The binder covered a surface of a protease inhibitor I42 family protein made up of a short helix, several strand residues rich in aromatic rings, and the loops flanking them. Nothing here was measured: the structures are models, and every statement about binding rests on a computed assessment of the interface.

Target sequence: MRRFLCCCIAAFGLSPNCWADKVLTQLEHQKTVVLKPKESLTVKLPTNPSTGYLWFLESSDTQADTLQLTQDWKFIPRDKNQRQPIGDTTWRFTAKQAGEVTLRFIYRKPWQGPEIEPLDIREYRLVVSEQG

Starting minibinder, 65 residues: DLAGYRPYKGMSPKQEQENPLAILKRAAQAEVAELRAEGRLEEAERTRRRFERFDRRFLRKLAAQ

Structure prediction before any mutation:
């Protein structure tokens, strides 16, 4: 047992929580977040679909070499027993190359035209740095 | 006619029942019904079409994951 752990597995397989996602909520609006390459980030935004509103990632994220979307739009209800649950909309990203990305999320009714302003906006500035 | 939402990889059958598109579709239908009751028929039809287009695109996006 100890001899196998001393060989290599202990140094490589013991990375609990070091890969835990950084989480951004509505509270981190307009904040700058620093990521290292291969670090993961989750954006988690409260959503009430019964009002007709959903969060959307605005498609102006052109820096795919810096930040990769690894899980697109996913709704997680807070109470799975509710017929019309409120919950959180999530996205997951993985940092790639050094650079900066601004993520912009908008809260709107999808059947409204572009002339109608979003009800809410959340923006995050992400800096990917190869330090460490 | 609430079948605008399809599960994507990793979604359980229970998550299908709780899908936000079905909830959202009911909200859109209520808004369309309100517009029709007010005699705003072109706006009602535009709203219905916009939601239908969104539903198709979003379902396709989720299915591709």
């Amino acid at each position: 047992m100890r001899r196998f752990l001393c060989c290599c597995i202990a140094a490589f397989g013991l990375s609990p929580n070091c890969w835990a996602d950084k989480v951004l909520t509505q509270l981190e609006h307009q904040k700058t977040v620093v990521l290292k390459p291969k670090e993961s980030l989750t954006v988690k935004l409260p959503t009430n679909p019964s009002t007709g509103y959903l969060w959307f990632l605005e498609s102006s994220d052109t820096q795919a070499d810096t930040l990769q979307l690894t899980q697109d739009w996913k709704f997680i209800p807070r109470d799975k027993n509710q017929r019309q649950p409120i919950g959180d909309t999530t996205w997951r990203f993985t940092a790639k190359q050094a650079g900066e990305v601004t993520l912009r999320f908008i809260y709107r009714k999808p059947w409204q035209g572009p002339e109608i302003e979003p009800l809410d906006i959340r923006e995050y500035r992400l800096v990917v740095s190869e330090q460490g | 006619d609430l079948a605008g939402y399809r599960p994507y990889k990793g979604m359980s059958p229970k998550q299908e029942q709780e899908n936000p598109l079905a909830i959202l579709k009911r909200a859109a239908q209520a808004e369309v019904a309100e517009l029709r009751a007010e005699g705003r028929l072109e706006e009602a039809e535009r709203t219905r079409r916009r939601f239908e287009r969104f539903d198709r695109r979003f379902l396709r996006k989720l299915a591709a994951q």

On the binder's first helix, P20, I23 and L24 gathered around target P49, while A28 and E31 met target W111. The second helix brought T47, R50 and F51 against that same tryptophan, and F54 and F58 against target F56 and W73, respectively. Each variant was built on the best design so far, the baseline, and compared with it.

The first variant changed P to W at position 20, where the proline had rested against target P49, W73 and F75. It ranked worse. The tryptophan kept all three neighbours and reached target L54, but the binder shifted and its I23 lost target Q84. The indole may have been too bulky to sit comfortably there.

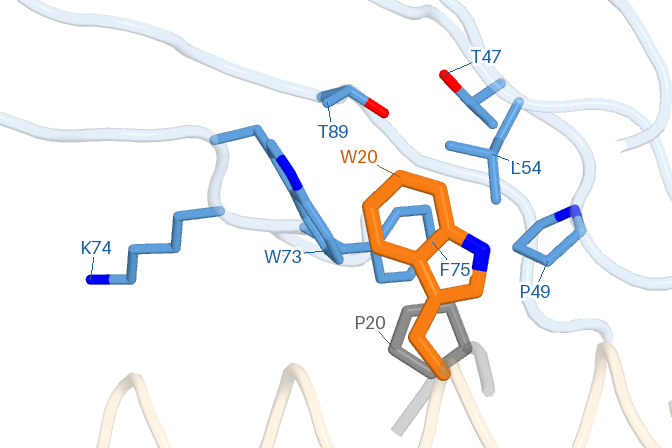
P to W at position 20, with the old side chain gray, the new one orange, and target residues including P49, W73 and F75 blue. The close-ups each come from a single predicted structure, whose polar contacts are dashed; the description keeps to bonds found in a majority of the models.

On the second helix, F to Y at position 54 altered a ring lying against target F56 and P110. This substitution was predicted to be harmful. The tyrosine touched the same residues, so the contacts offered no explanation, although a hydroxyl could be costly to bury among such nonpolar neighbours.

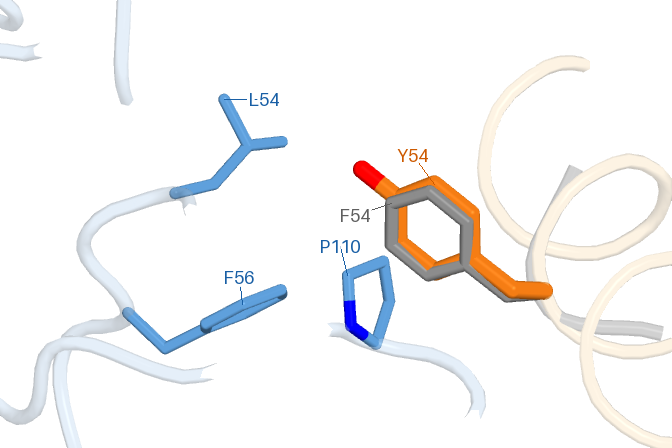
F to Y at position 54, beside target L54, F56 and P110.

P to I at position 20 replaced the proline beside target P49, W73 and F75 with a branched aliphatic residue. The ranking hardly moved. Isoleucine held the same partners in a shifted pose, in which binder R50 gained a salt bridge to target E115 and binder K61 stopped packing against target D72. These changes may have cancelled out.

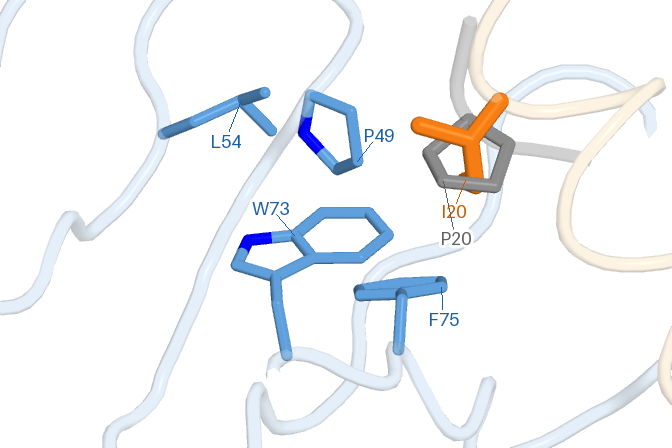
P to I at position 20, with target P49, W73 and F75.

In the binder's N-terminal loop, Y to L at position 8 exchanged a residue with no consistent target contact. The change was predicted to be harmless. Leucine found no partner either, which probably explained the indifference.

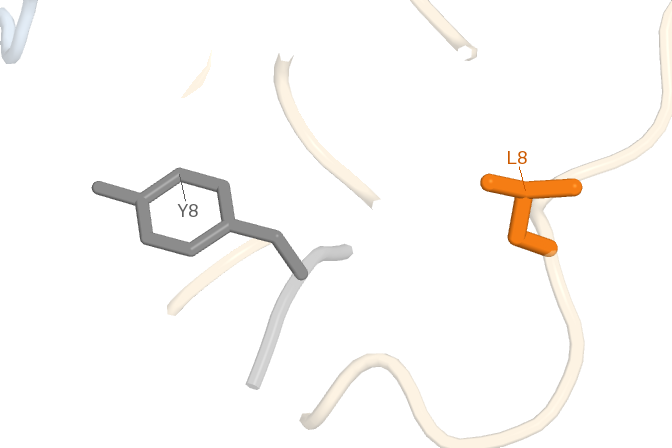
Y to L at position 8, with the old binder overlaid on the new pose and no target residue nearby.

The next variant combined E to Y at position 31 with R to N at position 40. The glutamate had formed a salt bridge with target K109 and both hydrogen-bonded to and leaned on target W111; the arginine, in a loop, had no lasting contact. The pair ranked far worse, and the binder could no longer be placed reliably. Losing the glutamate's polar interactions seemed the likelier cause, though neither substitution was tested alone.

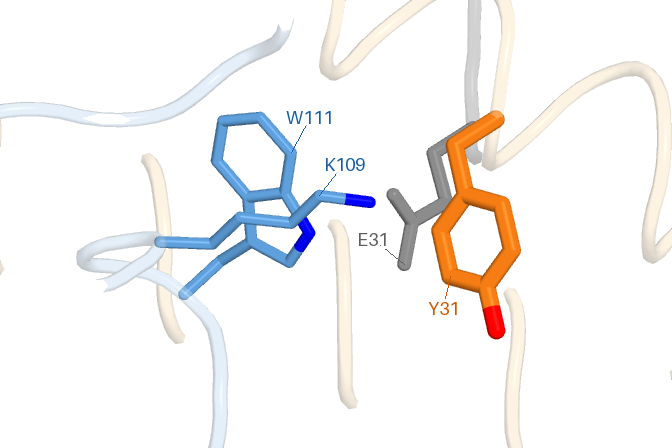
E to Y at position 31, near target K109 and W111.

F to M at position 54 put a flexible chain where the ring had touched target F56 and P110. It performed about like the baseline in silico. Methionine kept only P110, and the pose moved so that binder Q17 hydrogen-bonded to the target backbone at D79 and K80. Set beside the tyrosine result, this suggested that nonpolar character mattered more here than aromaticity.

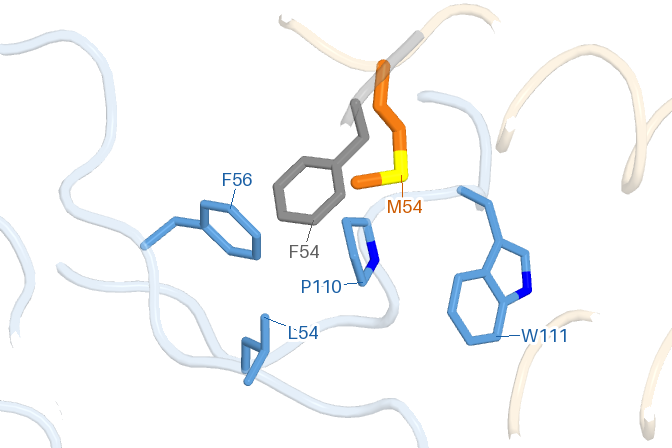
F to M at position 54, with target F56, P110 and W111.

Then came P to L at position 20, again at the proline facing target P49, W73 and F75. This was a predicted gain and became the baseline. Leucine touched P49 and W73, and the binder resettled, with its N19 hydrogen-bonding to the backbone of target R83, its A27 meeting target W111 and its R50 pairing with target E115. The last two contacts had also appeared with tryptophan and isoleucine, so the advantage may have lain in the precise pose that leucine allowed.

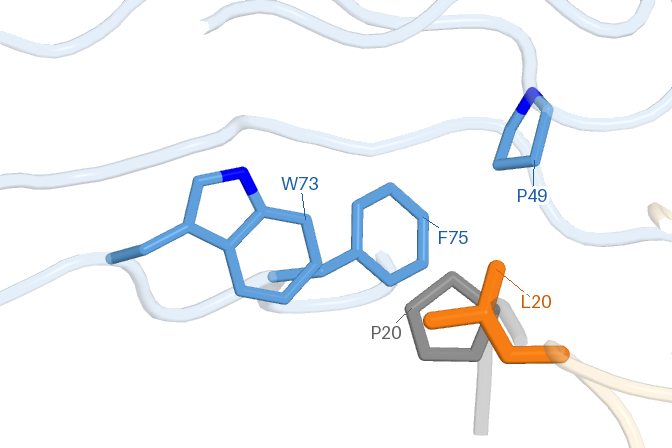
P to L at position 20, among target P49, W73 and F75.

L to K at position 24 changed a side chain nestled against target P49, G52 and L54. The predicted loss was large. No trustworthy arrangement of the complex emerged, presumably because a charged amine would have to shed water in a nonpolar site with nothing to compensate it.

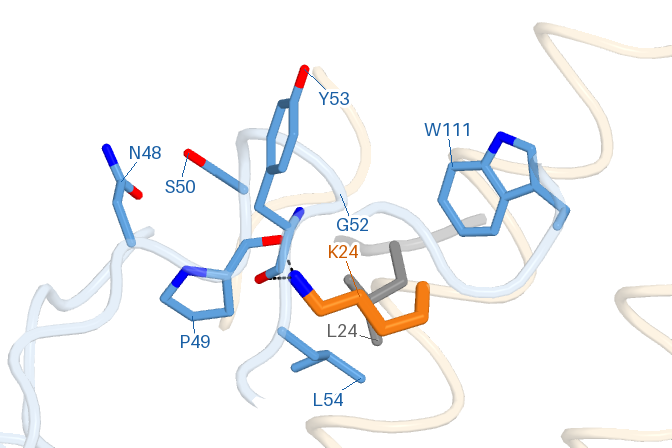
L to K at position 24, with target P49, G52, L54 and W111.

M to E at position 11 came together with L to E at position 20. The methionine had only grazed target K80 and Q82, while the leucine lay on target P49 and W73. The variant ranked level with the baseline. Binder E11 still brushed target K80, binder E20 touched target P49 and F75, and binder Q17 gained a hydrogen bond to the F75 backbone. Position 20 therefore did not appear strictly hydrophobic, at least in this pairing.

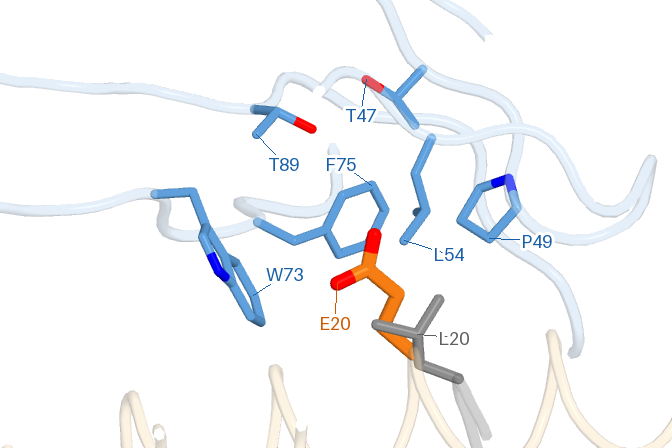
L to E at position 20, near target P49, W73 and F75.

R to K at position 50 kept the charge of a residue that lay along target W111 and paired with target E115. It underperformed in silico. Lysine preserved both interactions, but binder A27 and T47 lost W111 and binder F58 lost target W73. The cost seemed to come from looser packing elsewhere.

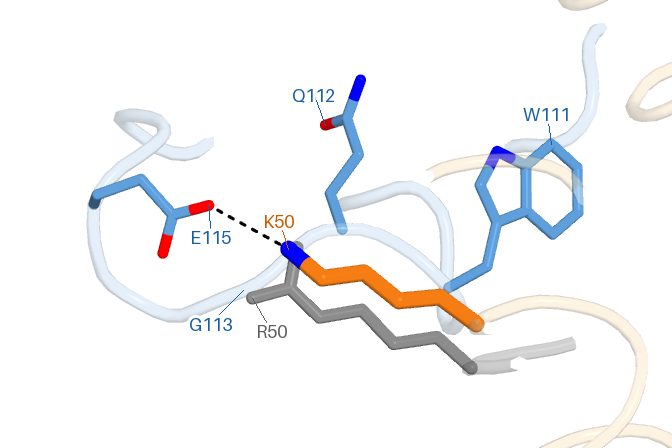
R to K at position 50, beside target W111 and E115.

With Y to K at position 8, the residue replaced was a tyrosine that by now just brushed target N81. The predicted effect was neutral. Lysine made no persistent contact, and there had apparently been little to lose.

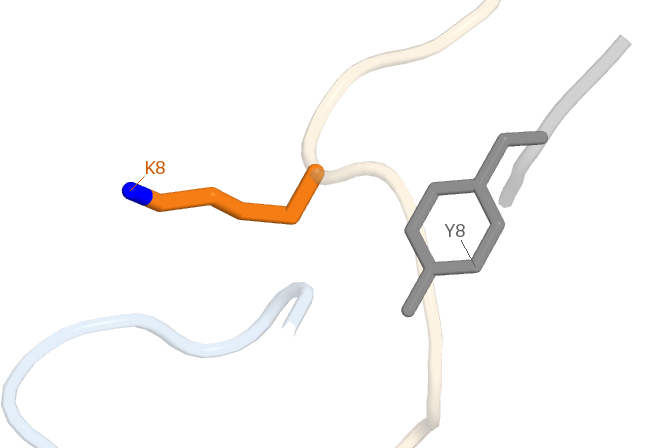
Y to K at position 8, with the old binder superposed on the new pose and no target residue in range.

Y to F at position 8 removed only the hydroxyl from that tyrosine at the fringe of target N81. The variant ranked better and was carried forward. Phenylalanine settled against target F75, P77, K80 and P85, with a main-chain hydrogen bond to K80, while binder L2 and Y5 reached target Q84 and R83, respectively. A wholly nonpolar ring seemed to dock the loop as tyrosine, leucine and lysine had not.

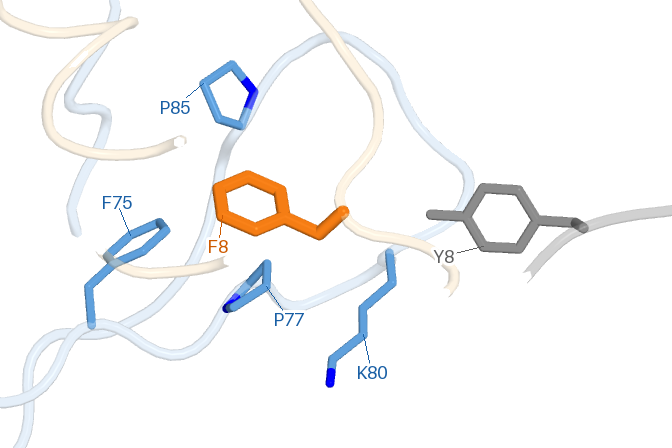
Y to F at position 8, with the old binder overlaid on the new pose beside target F75, P77, K80 and P85.

Next door, P to Y at position 7 replaced a proline touching target N81. The result was a predicted loss. Tyrosine spread across target N81, Q82 and R83, but binder L2 lost target Q84, binder Y5 lost its hydrogen bond to R83, and binder I23 left target P85. Proline's rigidity may have helped hold the loop in register.

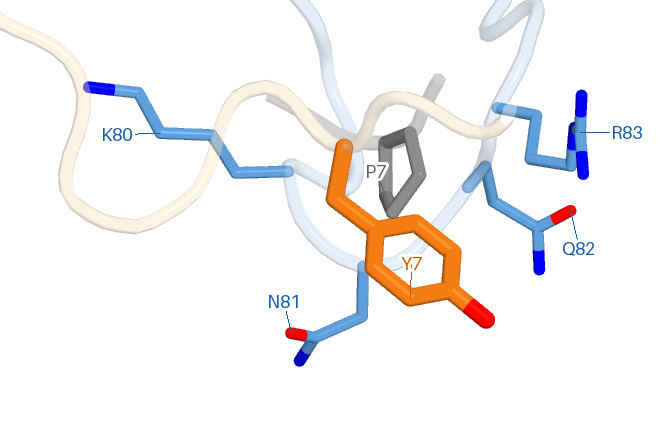
P to Y at position 7, along target K80 to R83.

Y to L at position 5 was paired with K to A at position 9. The tyrosine had lain against target R83 and hydrogen-bonded to it through the backbone, and the lysine shared a main-chain hydrogen bond with target K80. Together they were predicted to be harmless. Leucine moved to target Q84, and alanine kept the bond to K80, as might be expected of an interaction needing no side chain.

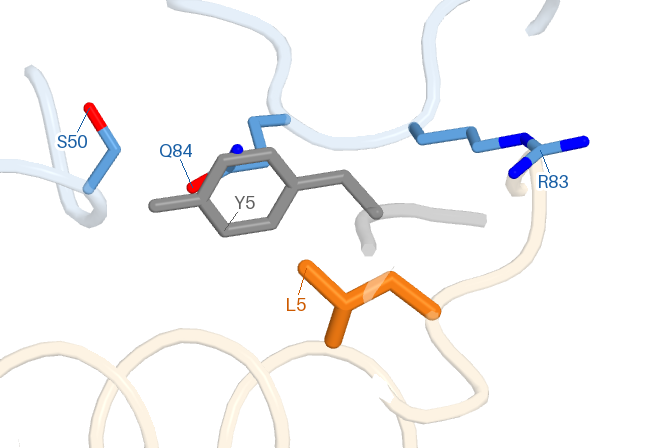
Y to L at position 5, with target S50, R83 and Q84.

Another double variant made F to I at position 8 and K to Q at position 61, altering the ring on target F75, P77, K80 and P85 and a salt bridge to target D72. It ranked worse. Isoleucine had no stable partner, glutamine scarcely reached D72, and binder L2 and Y5 lost their contacts. Release of the loop was a plausible cause, but the two effects could not be separated.

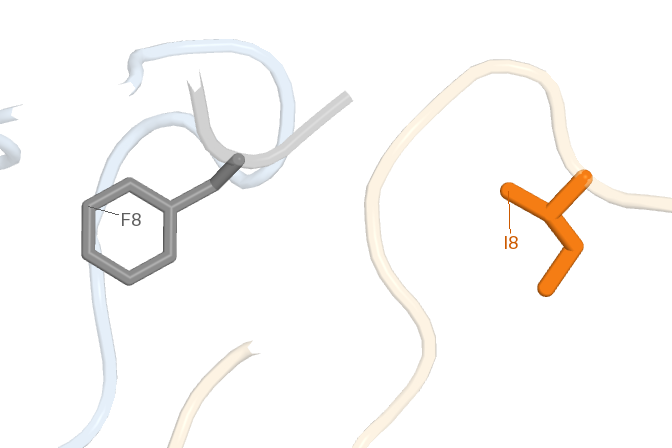
F to I at position 8, with the old binder laid over the new pose and no target residue close by.

R to Y at position 50 replaced an arginine that, in this baseline, simply lay against target W111. The ranking was essentially unchanged. Tyrosine kept W111 and added target Q112 and G113, contacts that apparently contributed little.

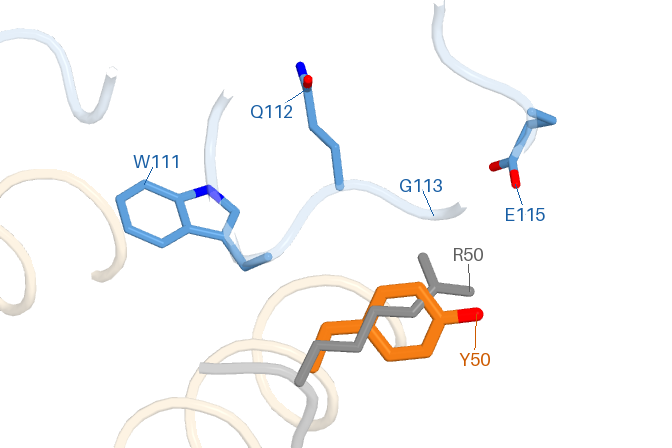
R to Y at position 50, beside target W111, Q112 and G113.

R to A at position 50 cut the same arginine on target W111 back to a methyl group. This brought neither predicted gain nor loss. Alanine still touched W111, although binder A27 and T47 no longer did. A long or charged side chain thus seemed dispensable, and since lysine had shed those two contacts as well, they could not alone explain its poorer showing on the earlier baseline.

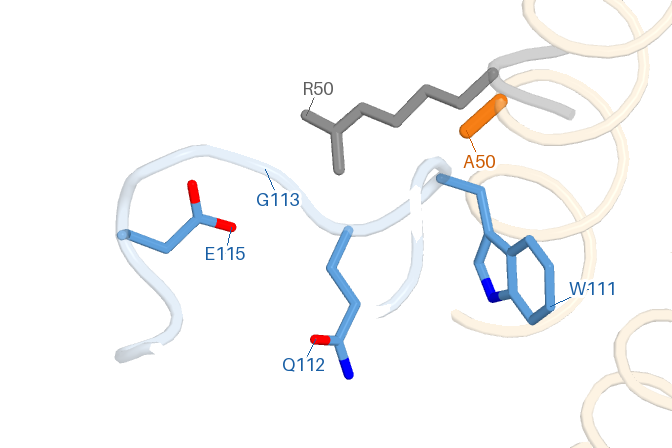
R to A at position 50, near target W111 and E115.

L to R at position 20 was tried with F to V at position 51. The leucine then touched target P49, W73 and F75, and the phenylalanine target W111. The variant underperformed severely in silico. Arginine retained only F75, valine still met W111, and several contacts of the binder's N-terminal loop disappeared. Poorer packing around P49, thinner cover of W111, or both could have been responsible.

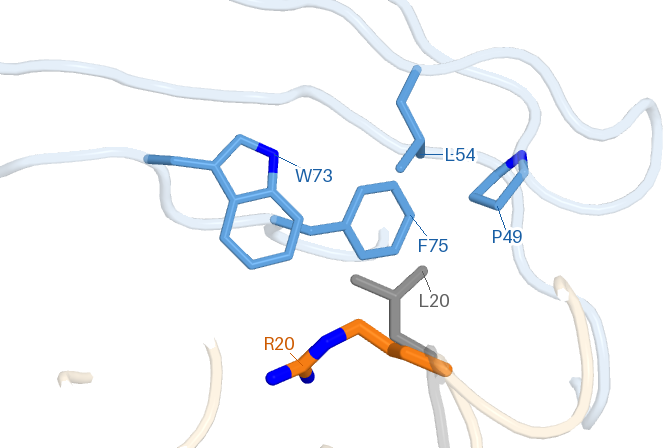
L to R at position 20, with target P49, W73 and F75.

On the second helix, T to V at position 47 accompanied D to E at position 55. The threonine had touched target W111, whereas the aspartate had no regular partner on the target. The pair outperformed the baseline in silico and replaced it. Valine stayed on W111, glutamate remained uninvolved, and binder Q17 gained a hydrogen bond to the backbone of target F75. A methyl in place of a hydroxyl may suit the indole, and glutamate generally favors helices more than aspartate does, but neither substitution could be credited alone.

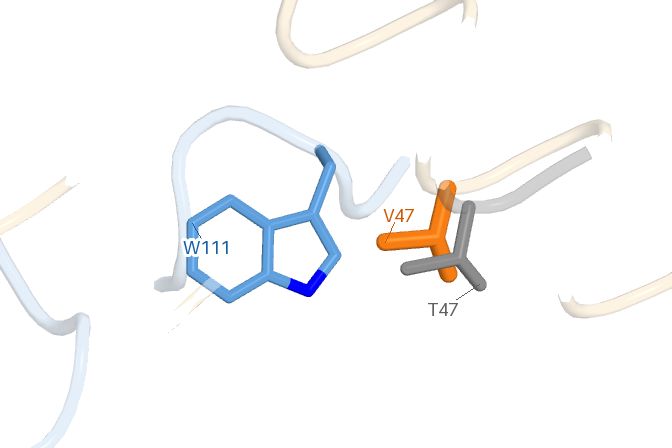
T to V at position 47, against target W111.

That variant was the best overall and ranked far better than the start. It carried F8, L20, V47 and E55, and its interface was predicted with confidence.

Final sequence: DLAGYRPFKGMSPKQEQENLLAILKRAAQAEVAELRAEGRLEEAERVRRRFERFERRFLRKLAAQ

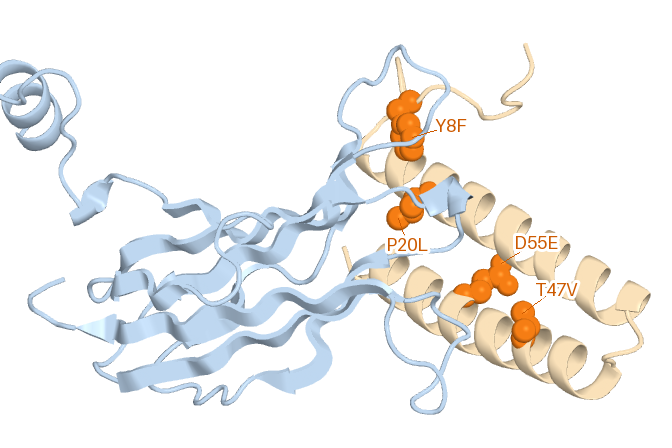
The final complex, with the target pale blue, the binder pale orange, and side chains differing from the start as orange spheres.

The predictions favored a binder that held three patches. Around target P49, they favored leucines at binder positions 20 and 24, although glutamate at 20 was tolerated in one pairing. Around target W111, they favored nonpolar packing from binder A28, V47 and F51, with binder E31 linking that tryptophan to target K109, and phenylalanine or methionine at binder position 54 against target P110. At target F75, P77, K80 and P85, they favored phenylalanine at binder position 8, preceded by proline and supported by main-chain hydrogen bonds.

The binder residues to avoid, by the same predictions, were lysine at 24 above all, tryptophan at 20, tyrosine at 7 or 54, and lysine at the otherwise permissive position 50. Replacing binder E31 or F8, or introducing arginine at 20 or valine at 51, also looked risky, though that evidence came only from paired substitutions.